# Side-chain changes in a minibinder against a polyhydroxyalkanoic acid system protein

Binding a surface that mixes exposed leucines and prolines with lysines, an aspartate and polar loops poses a chemical problem: nonpolar groups must be covered without stranding polar ones away from water. The target here is a polyhydroxyalkanoic acid system protein from Pseudobdellovibrionaceae, and the starting binder has 64 residues in three helices. All structures and outcomes are computational predictions, not measurements.

Target: MLAYVSEKGDSQMPKISIDYPTSHGVTDTYSKLKDFFEKTDEIKKYDSKVQCTFNDSAHSCDLKGSQFKGDFKVKEAAGGSQITINIDLPFLLTPLKGTIQDSLQKMLKKHVG

Starting binder: MSEEERRARLLRRIREEVERTMERVEEARRRGEISEEEASRMMRFLEHMRSAGNVDELVLYLAQ

Predicted complex (target, then binder):
Amino acid sequence: MLAYVSEKGDSQMPKISIDYPTSHGVTDTYSKLKDFFEKTDEIKKYDSKVQCTFNDSAHSCDLKGSQFKGDFKVKEAAGGSQITINIDLPFLLTPLKGTIQDSLQKMLKKHVG
Amino acid sequence: MSEEERRARLLRRIREEVERTMERVEEARRRGEISEEEASRMMRFLEHMRSAGNVDELVLYLAQ
């Protein structure tokens, strides 16, 4: 028996979690993120459309891609607001975890500040 | 180093990571660990990520 083969799939789901504080208030921060993700028309290279489901009253969004699902949420925090992003990836795409995390942080720095 | 040089090095690294991931998906397909349909969807996603010309496009492709 392979005693260390305890991991039949579900504990191997890679997740990306980002907490990003900003000095902008909740509404401003959410608007900046919503504006960014609404640019899907500029990248219509992909045949199937993913759904970005915005909840303006909760300052959140569900992101459903062809290979992953995720969300972002903006909450009040000391000094402004905090962005939380969560993304679940298929196991086979695990090598991209760091790349995706770094890219999200660069996008937040550029578009939110 | 300039911001543009830093960005170009990042994109090259991203493309290398994507290409390694493509090899991983093809190996899983050959071993029967995923179906042909699953492999095709993953490869199409990865091809779009490889085509990104900047970080913003790459992030927006995740939402695709």
């Amino acid at each position: 028996m392979l005693a260390y083969v305890s991991e039949k799939g579900d504990s191997q789901m890679p997740k990306i979690s980002i907490d990003y504080p900003t000095s902008h208030g909740v509404t401003d921060t959410y608007s900046k993120l919503k504006d960014f993700f609404e640019k899907t028309d500029e990248i219509k290279k992909y045949d199937s459309k993913v759904q970005c489901t915005f909840n303006d009253s909760a300052h959140s969004c569900d992101l459903k891609g062809s290979q992953f699902k995720g969300d972002f949420k903006v909450k009040e925090a000391a000094g402004g607001s905090q962005i939380t992003i969560n993304i679940d990836l298929p196991f086979l795409l695990t090598p991209l975890k760091g790349t995706i995390q770094d890219s999200l942080q660069k996008m937040l720095k550029k578009h939110v500040g | 180093m300039s911001e543009e040089e830093r960005r170009a090095r990042l994109l090259r690294r991203i493309r290398e990571e994507v290409e390694r991931t493509m090899e991983r998906v093809e190996e899983a397909r050959r071993r029967g660990e995923i179906s042909e349909e699953e492999a095709s969807r993953m490869m199409r996603f990865l091809e779009h990520m490889r085509s990104a010309g900047n970080v913003d496009e790459l992030v927006l492709y995740l939402a695709q």

Each trial alters the parent, the best design so far. Headings name binder residues, and target residues are identified as such.

## Trial 1: Glu17 to Ala, Asp56 to Asn, Leu62 to Met

This variant is predicted to be a worse binder. In helix 3, neutral Asn56 keeps a hydrogen bond to target His111 but loses the salt bridge to target Lys110, a plausible cost. Ala17 and Met62 preserve their predecessors' contacts, although some packing disappears elsewhere.

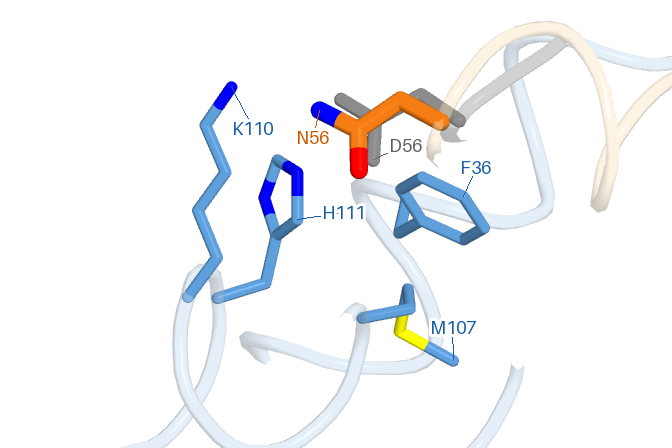
Asp56 to Asn near target Lys110 and His111, with the old side chain gray, the new one orange and target residues blue. The close-ups each come from a single predicted structure, whose polar contacts are dashed; only those that persist from model to model count as bonds in the text.

## Trial 2: Thr21 to Ala, Gln64 to Leu

Predicted binding holds, and the parent stays. Terminal Leu64 adds nonpolar contact with target Ile43 and Tyr46, while Ala21 in helix 1 exchanges target Leu93 and Leu96 for Pro95. Gain and loss may cancel.

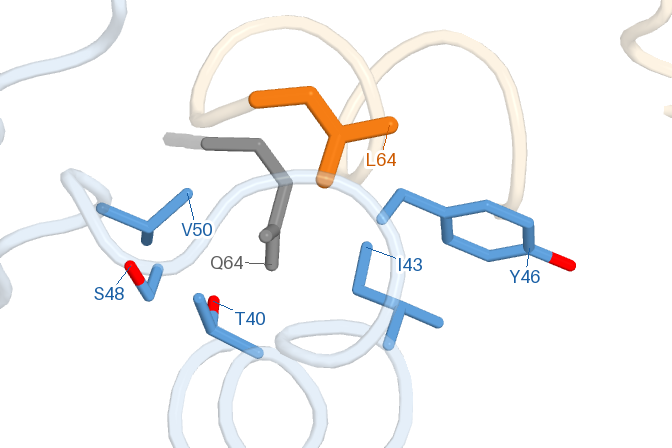
Gln64 to Leu near target Ile43 and Tyr46.

## Trial 3: Arg41 to Ala, Ser51 to Asp

The computed verdict is strongly detrimental. Position 41 in helix 2 only grazes target Gln67 before and after, and loop position 51 has no lasting partner. Binder Arg24 loses a hydrogen bond to the backbone of target Phe91, but the contacts hardly explain so large an effect.

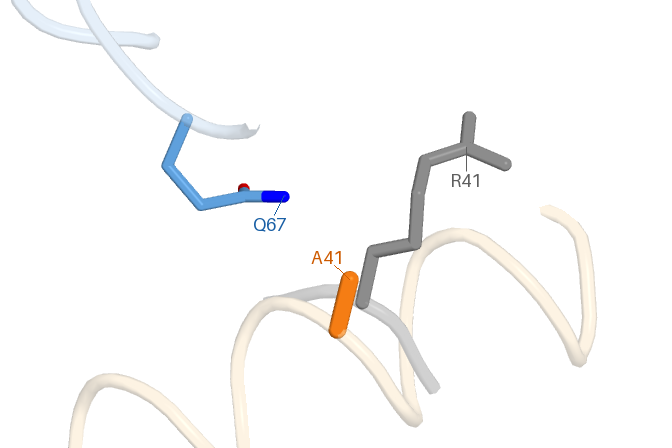
Arg41 to Ala beside target Gln67.

## Trial 4: Arg24 to Trp, Met49 to Ile

The complex is predicted to be far weaker than the parent's, with no reliable binding arrangement. Arg24 in helix 1 had hydrogen-bonded to the backbone of target Phe91 and Leu92, and Met49 in helix 2 lay against target Leu96. Bulky tryptophan or branched isoleucine may fit poorly where a flexible chain sat.

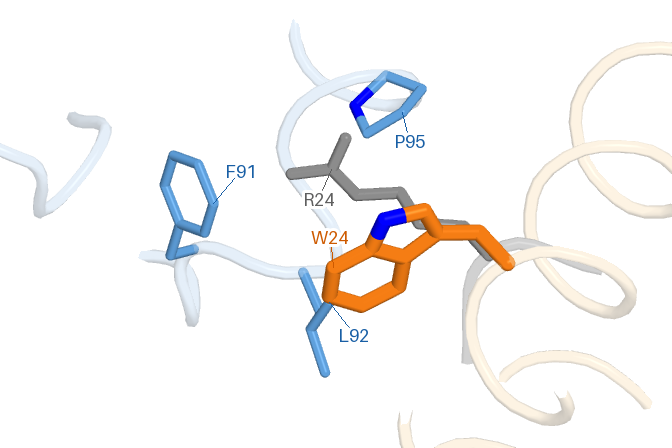
Arg24 to Trp, overlaid on the parent's pose, near target Phe91, Leu92 and Pro95.

## Trial 5: Val18 to Ile, Ala52 to Asp

These changes give a better predicted binder, which becomes the parent. Ile18 in helix 1, one carbon larger, rests against target Leu96, which valine only brushed; Asp52 in helix 3 finds no stable partner. The binder also repositions, with Arg41 now hydrogen-bonding to target Ser66 and Gln67, so the gain need not come from Ile18 alone.

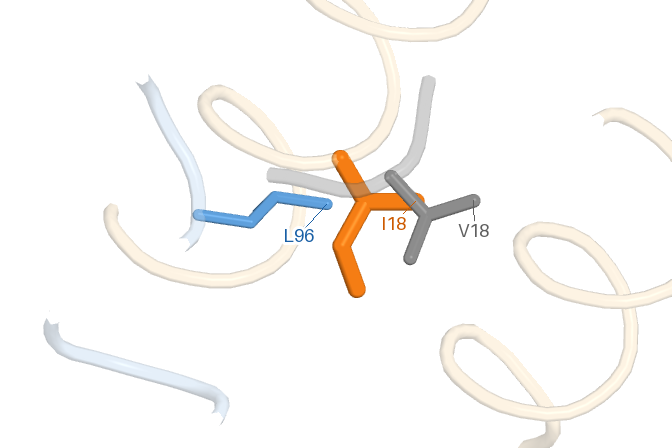
Val18 to Ile beside target Leu96.

## Trial 6: Arg41 to Lys, Leu62 to Lys

The change is probably neutral for predicted binding, and the parent stays. Lys62 adds a salt bridge to target Asp102, which leucine merely lay against in the shifted pose. Lys41 gives up arginine's hydrogen bonds to target Ser66 and Gln67, perhaps offsetting this.

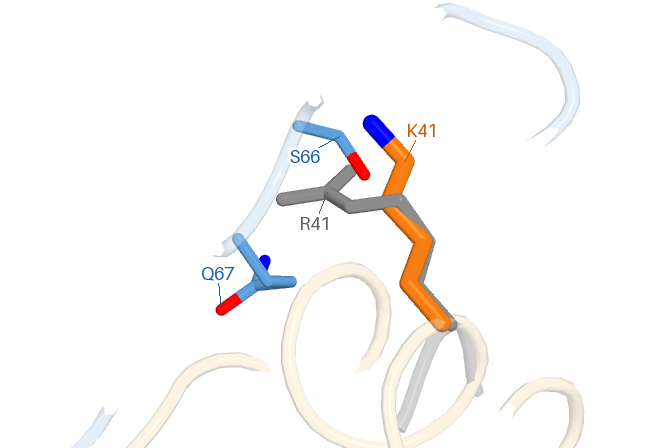
Arg41 to Lys near target Ser66 and Gln67.

## Trial 7: Glu17 to Asp, Phe45 to Lys, Glu57 to Ala

Predicted binding worsens greatly. The Phe45 ring in helix 2 had nestled against target Tyr46, Leu93 and Ile100; lysine abandons that nonpolar patch, and the binder shifts. Ala57 in helix 3 also forfeits the salt bridge to target Lys106. Either loss could be responsible, whereas Asp17 retains the hydrogen bond to target Thr99.

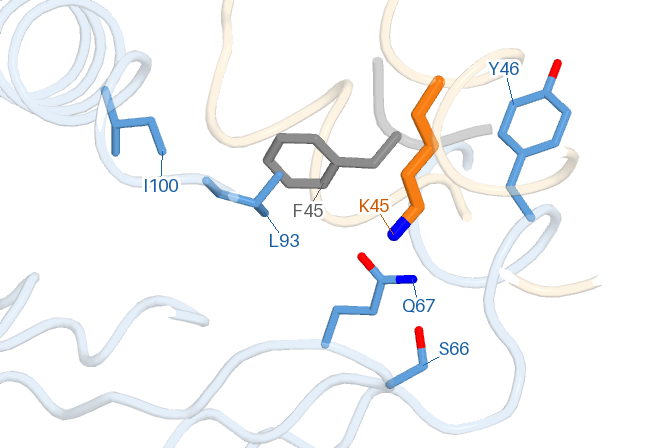
Phe45 to Lys with target Tyr46, Gln67, Leu93 and Ile100.

## Trial 8: Glu17 to Leu, Arg44 to Asn

The model judges this pair detrimental. Leu17 cannot hydrogen-bond to target Thr99 and makes little packing in return, while Asn44 in helix 2 loses a marginal contact with target Lys45. Binder Arg41 also releases target Ser66 and its hydrogen bond to target Gln67. These polar losses may add up.

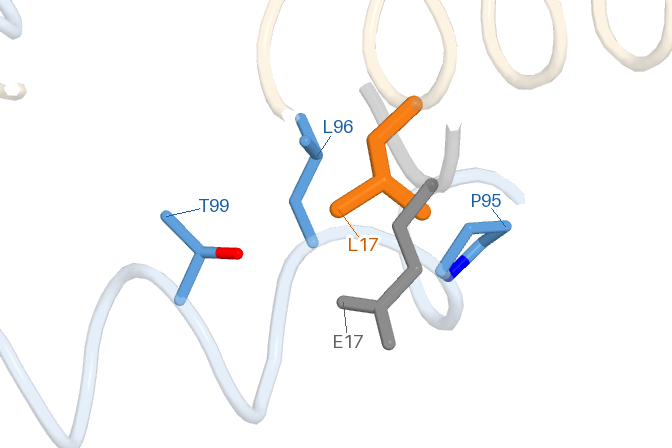
Glu17 to Leu near target Pro95, Leu96 and Thr99.

## Trial 9: Glu17 to Ser, Met42 to Leu, His48 to Val

This variant is predicted to bind more tightly and becomes the parent. In helix 2, Leu42 keeps methionine's contacts with target Pro90 and Leu92 and adds packing against target Gln67 and Leu93; Val48 stays against target Lys45 and Tyr46. All three positions lose hydrogen bonds, including that to target Thr99, so better nonpolar fit may outweigh them.

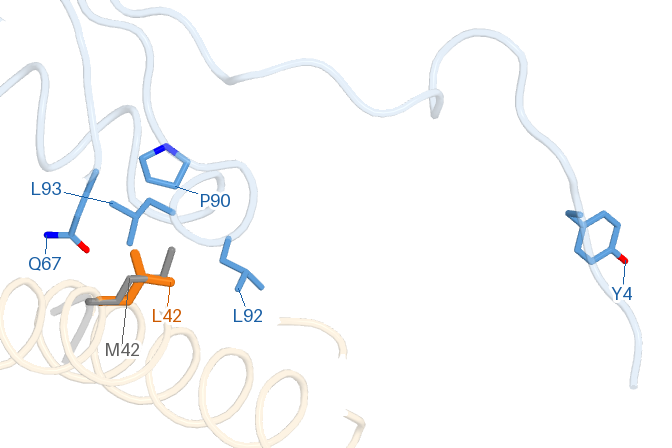
Met42 to Leu among target Gln67, Pro90, Leu92 and Leu93.

## Trial 10: Arg24 to Gln, Val25 to Pro

The modelled result is a binder equivalent to the parent, which is retained. Arg24 now only skims the target, so glutamine has little to lose. Pro25 loosens contact with target Leu92, at little apparent cost despite proline's tendency to disrupt helices.

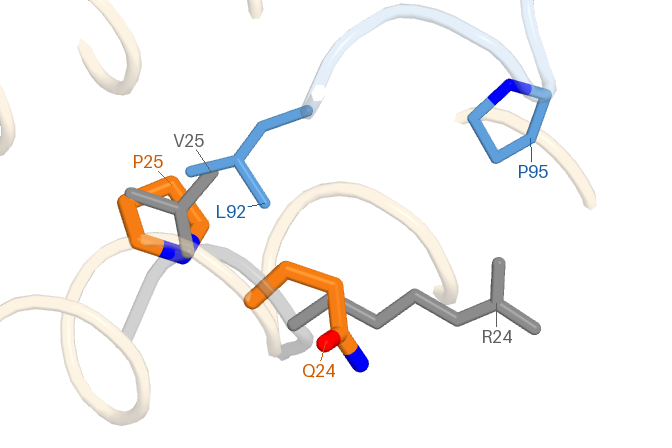
Arg24 to Gln and Val25 to Pro near target Leu92 and Pro95.

## Trial 11: Ile18 to Phe, Leu42 to Lys, Leu62 to Val

The prediction is a far worse binder, with no dependable pose. Lysine would bring a charge against target Pro90, Leu92 and Leu93, a likely penalty. Phe18 might also crowd target Leu96, and shorter Val62 might not reach target Asp102.

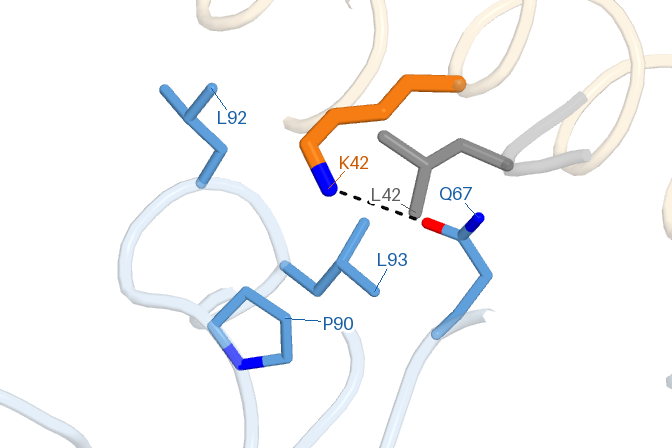
Leu42 to Lys with target Gln67, Pro90, Leu92 and Leu93.

## Trial 12: Arg41 to Asn, Asn54 to Val

Predicted binding improves, making this the new parent. Asn41 still lies against target Gln67 but loses the backbone hydrogen bond and the contact with target Ser66. Val54 in helix 3 gives up a hydrogen bond to target Tyr46. The contacts do not explain the gain.

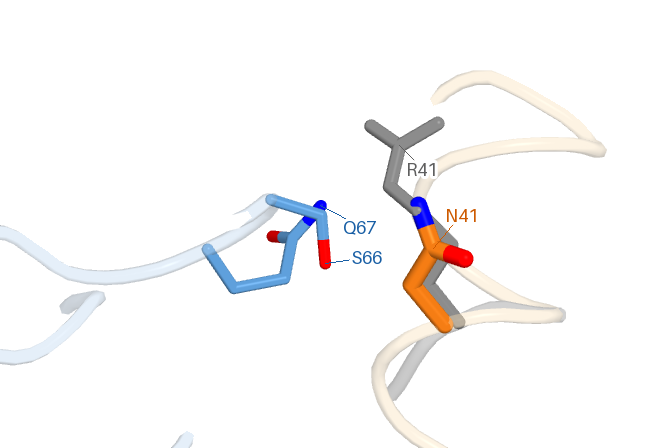
Arg41 to Asn near target Ser66 and Gln67.

## Trial 13: Thr21 to Leu, Asn41 to Arg, Glu57 to Leu

The computed effect is severely detrimental, and no convincing complex forms. Leu57 cannot pair with the charge of target Lys106, and Leu21 may be too large beside target Leu96. Arg41 was accommodated in earlier parents, making it a less likely cause.

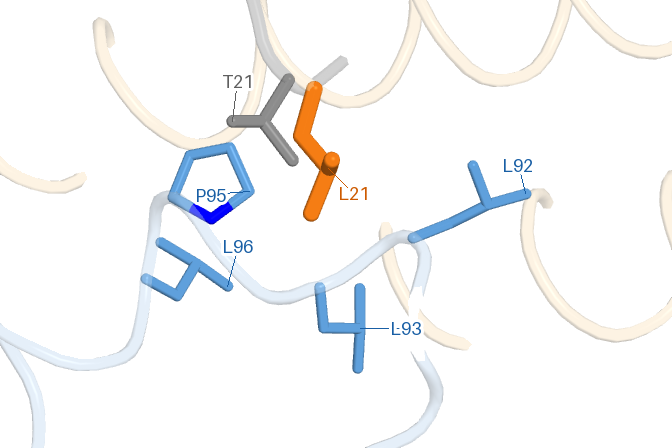
Thr21 to Leu near target Leu92, Leu93, Pro95 and Leu96.

## Trial 14: Leu46 to Ile, Leu58 to Phe

This variant is expected to bind much less tightly than the parent. Ile46 in helix 2 still meets target Leu93, and Phe58 in helix 3 still meets target Asp102. However, binder Ile18 leaves target Leu96, and binder Tyr61 leaves target Gln105 and Lys109, suggesting that the new shapes disturb neighbouring packing.

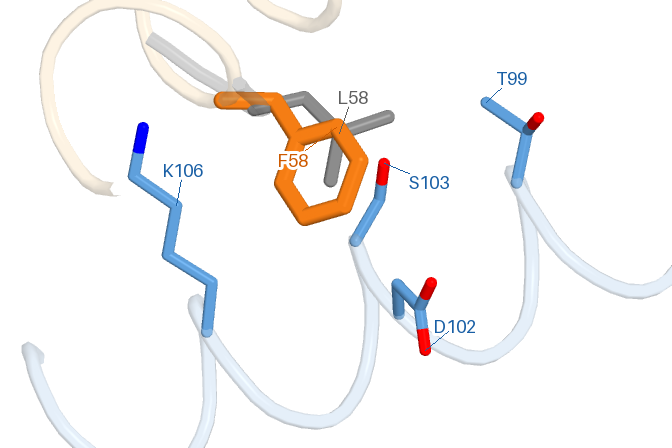
Leu58 to Phe near target Asp102, Ser103 and Lys106.

## Trial 15: Arg24 to Ser, Leu58 to His

These changes make a much poorer binder in the prediction. His58 loses the packing against target Asp102, binder Glu57 loses its salt bridge, and binder Tyr61 again leaves target Gln105 and Lys109. Since Arg24 was already peripheral, a ring at position 58 is the likelier cause.

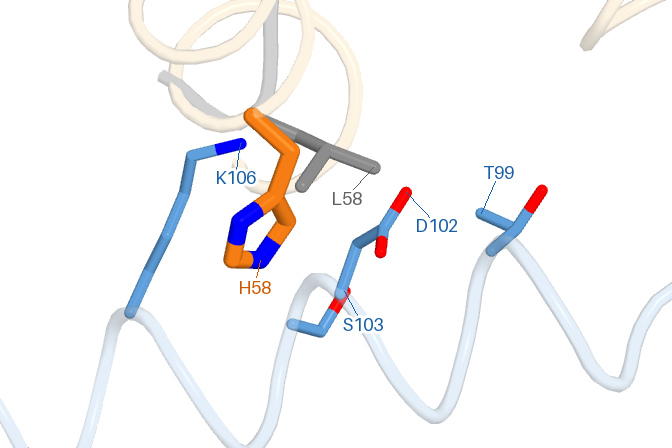
Leu58 to His near target Asp102, Ser103 and Lys106.

## Trial 16: Leu42 to Phe, Phe45 to Asn

This pair probably gives a far worse binder, according to the model. Phe42 keeps leucine's partners, but small, polar Asn45 trades target Tyr46, Leu93 and Ile100 for a hydrogen bond to target Ser66, and the binder moves. As with lysine here, the nonpolar patch appears to need better cover.

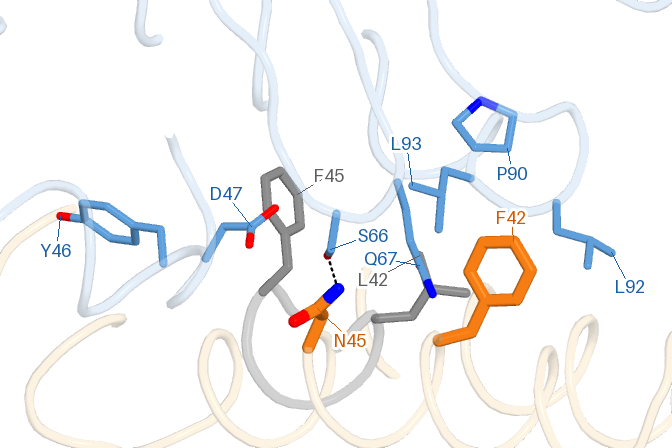
Leu42 to Phe and Phe45 to Asn with target Tyr46, Ser66, Pro90, Leu93 and Ile100.

## Trial 17: Ile14 to Glu, Glu38 to Phe, Gln64 to Asn

Modelled binding worsens sharply. Glu14 in helix 1 brings a negative charge near target Asp102, a probable repulsion, and the Glu57 salt bridge disappears. Phe38 in helix 2 gains contact with target Pro90, evidently too little to compensate, while Asn64 loses a faint contact with target Lys109.

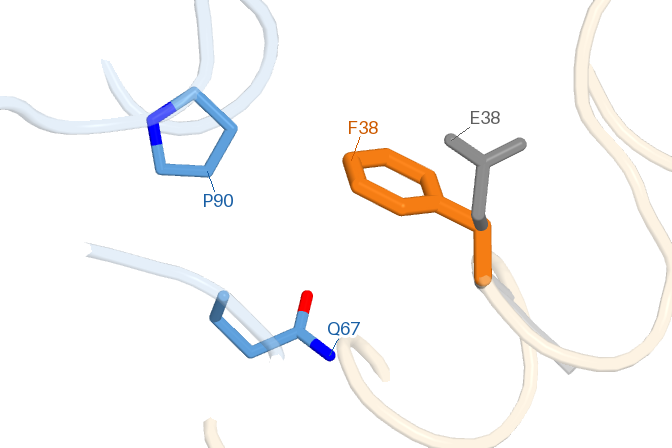
Glu38 to Phe near target Gln67 and Pro90.

## Trial 18: Leu42 to Lys, Glu57 to Leu

The computed verdict is strongly detrimental, with no trustworthy pose. The pair introduces charge where leucine covered target Pro90, Leu92 and Leu93, and removes the charge that complemented target Lys106. Both changes appeared in earlier variants that fared similarly, but neither is tested alone.

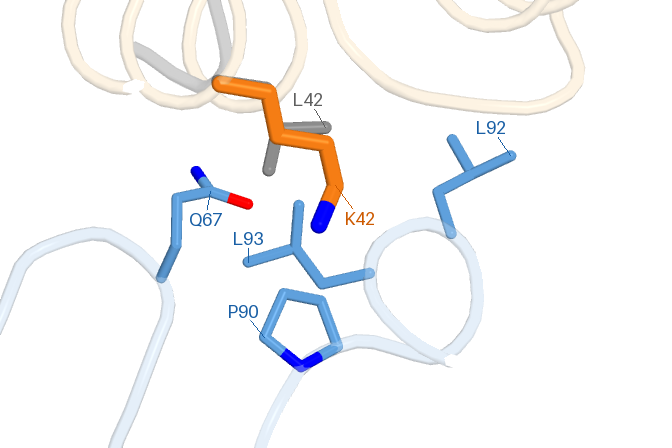
Leu42 to Lys, overlaid on the parent's pose, near target Gln67, Pro90, Leu92 and Leu93.

## The final design

The best design comes from trial 12 and is predicted to bind far better than the start, with a confidently modelled interface. It carries Ser17, Ile18, Asn41, Leu42, Val48, Asp52 and Val54.

Final binder: MSEEERRARLLRRIRESIERTMERVEEARRRGEISEEEASNLMRFLEVMRSDGVVDELVLYLAQ

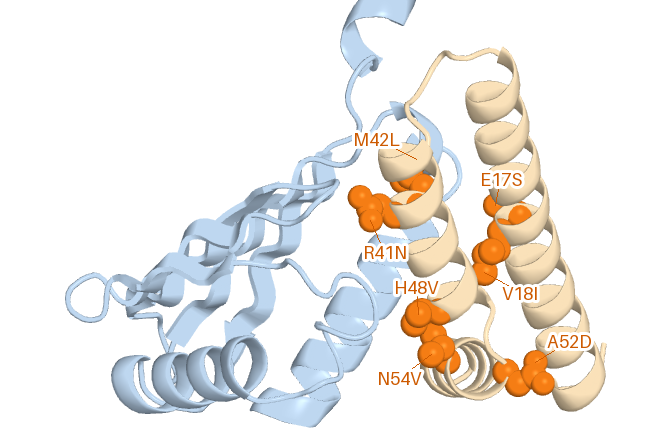
The final complex, with the target pale blue, the binder pale orange and side chains that differ from the start as orange spheres.

## What the target wants from a binder

The predictions favor a nonpolar centre on binder helix 2: Leu42 against target Pro90, Leu92 and Leu93; Phe45 against target Tyr46, Leu93 and Ile100; and Leu46 and Met49 alongside. Ile18 extends this cover over target Leu96. On helix 3, they favor acidic Glu57 opposite target Lys106, aliphatic Leu58 against target Asp102, and Tyr61 along target Gln105, Lys106 and Lys109. Extra hydrogen bonds seem less valuable, since the design improves while shedding several.

Because changes always come in groups, the cautions remain inferences. The predictions argue against charge at binder position 42, polar side chains at 45, rings at 58, loss of the acid at 57, and a new acid at 14 facing target Asp102.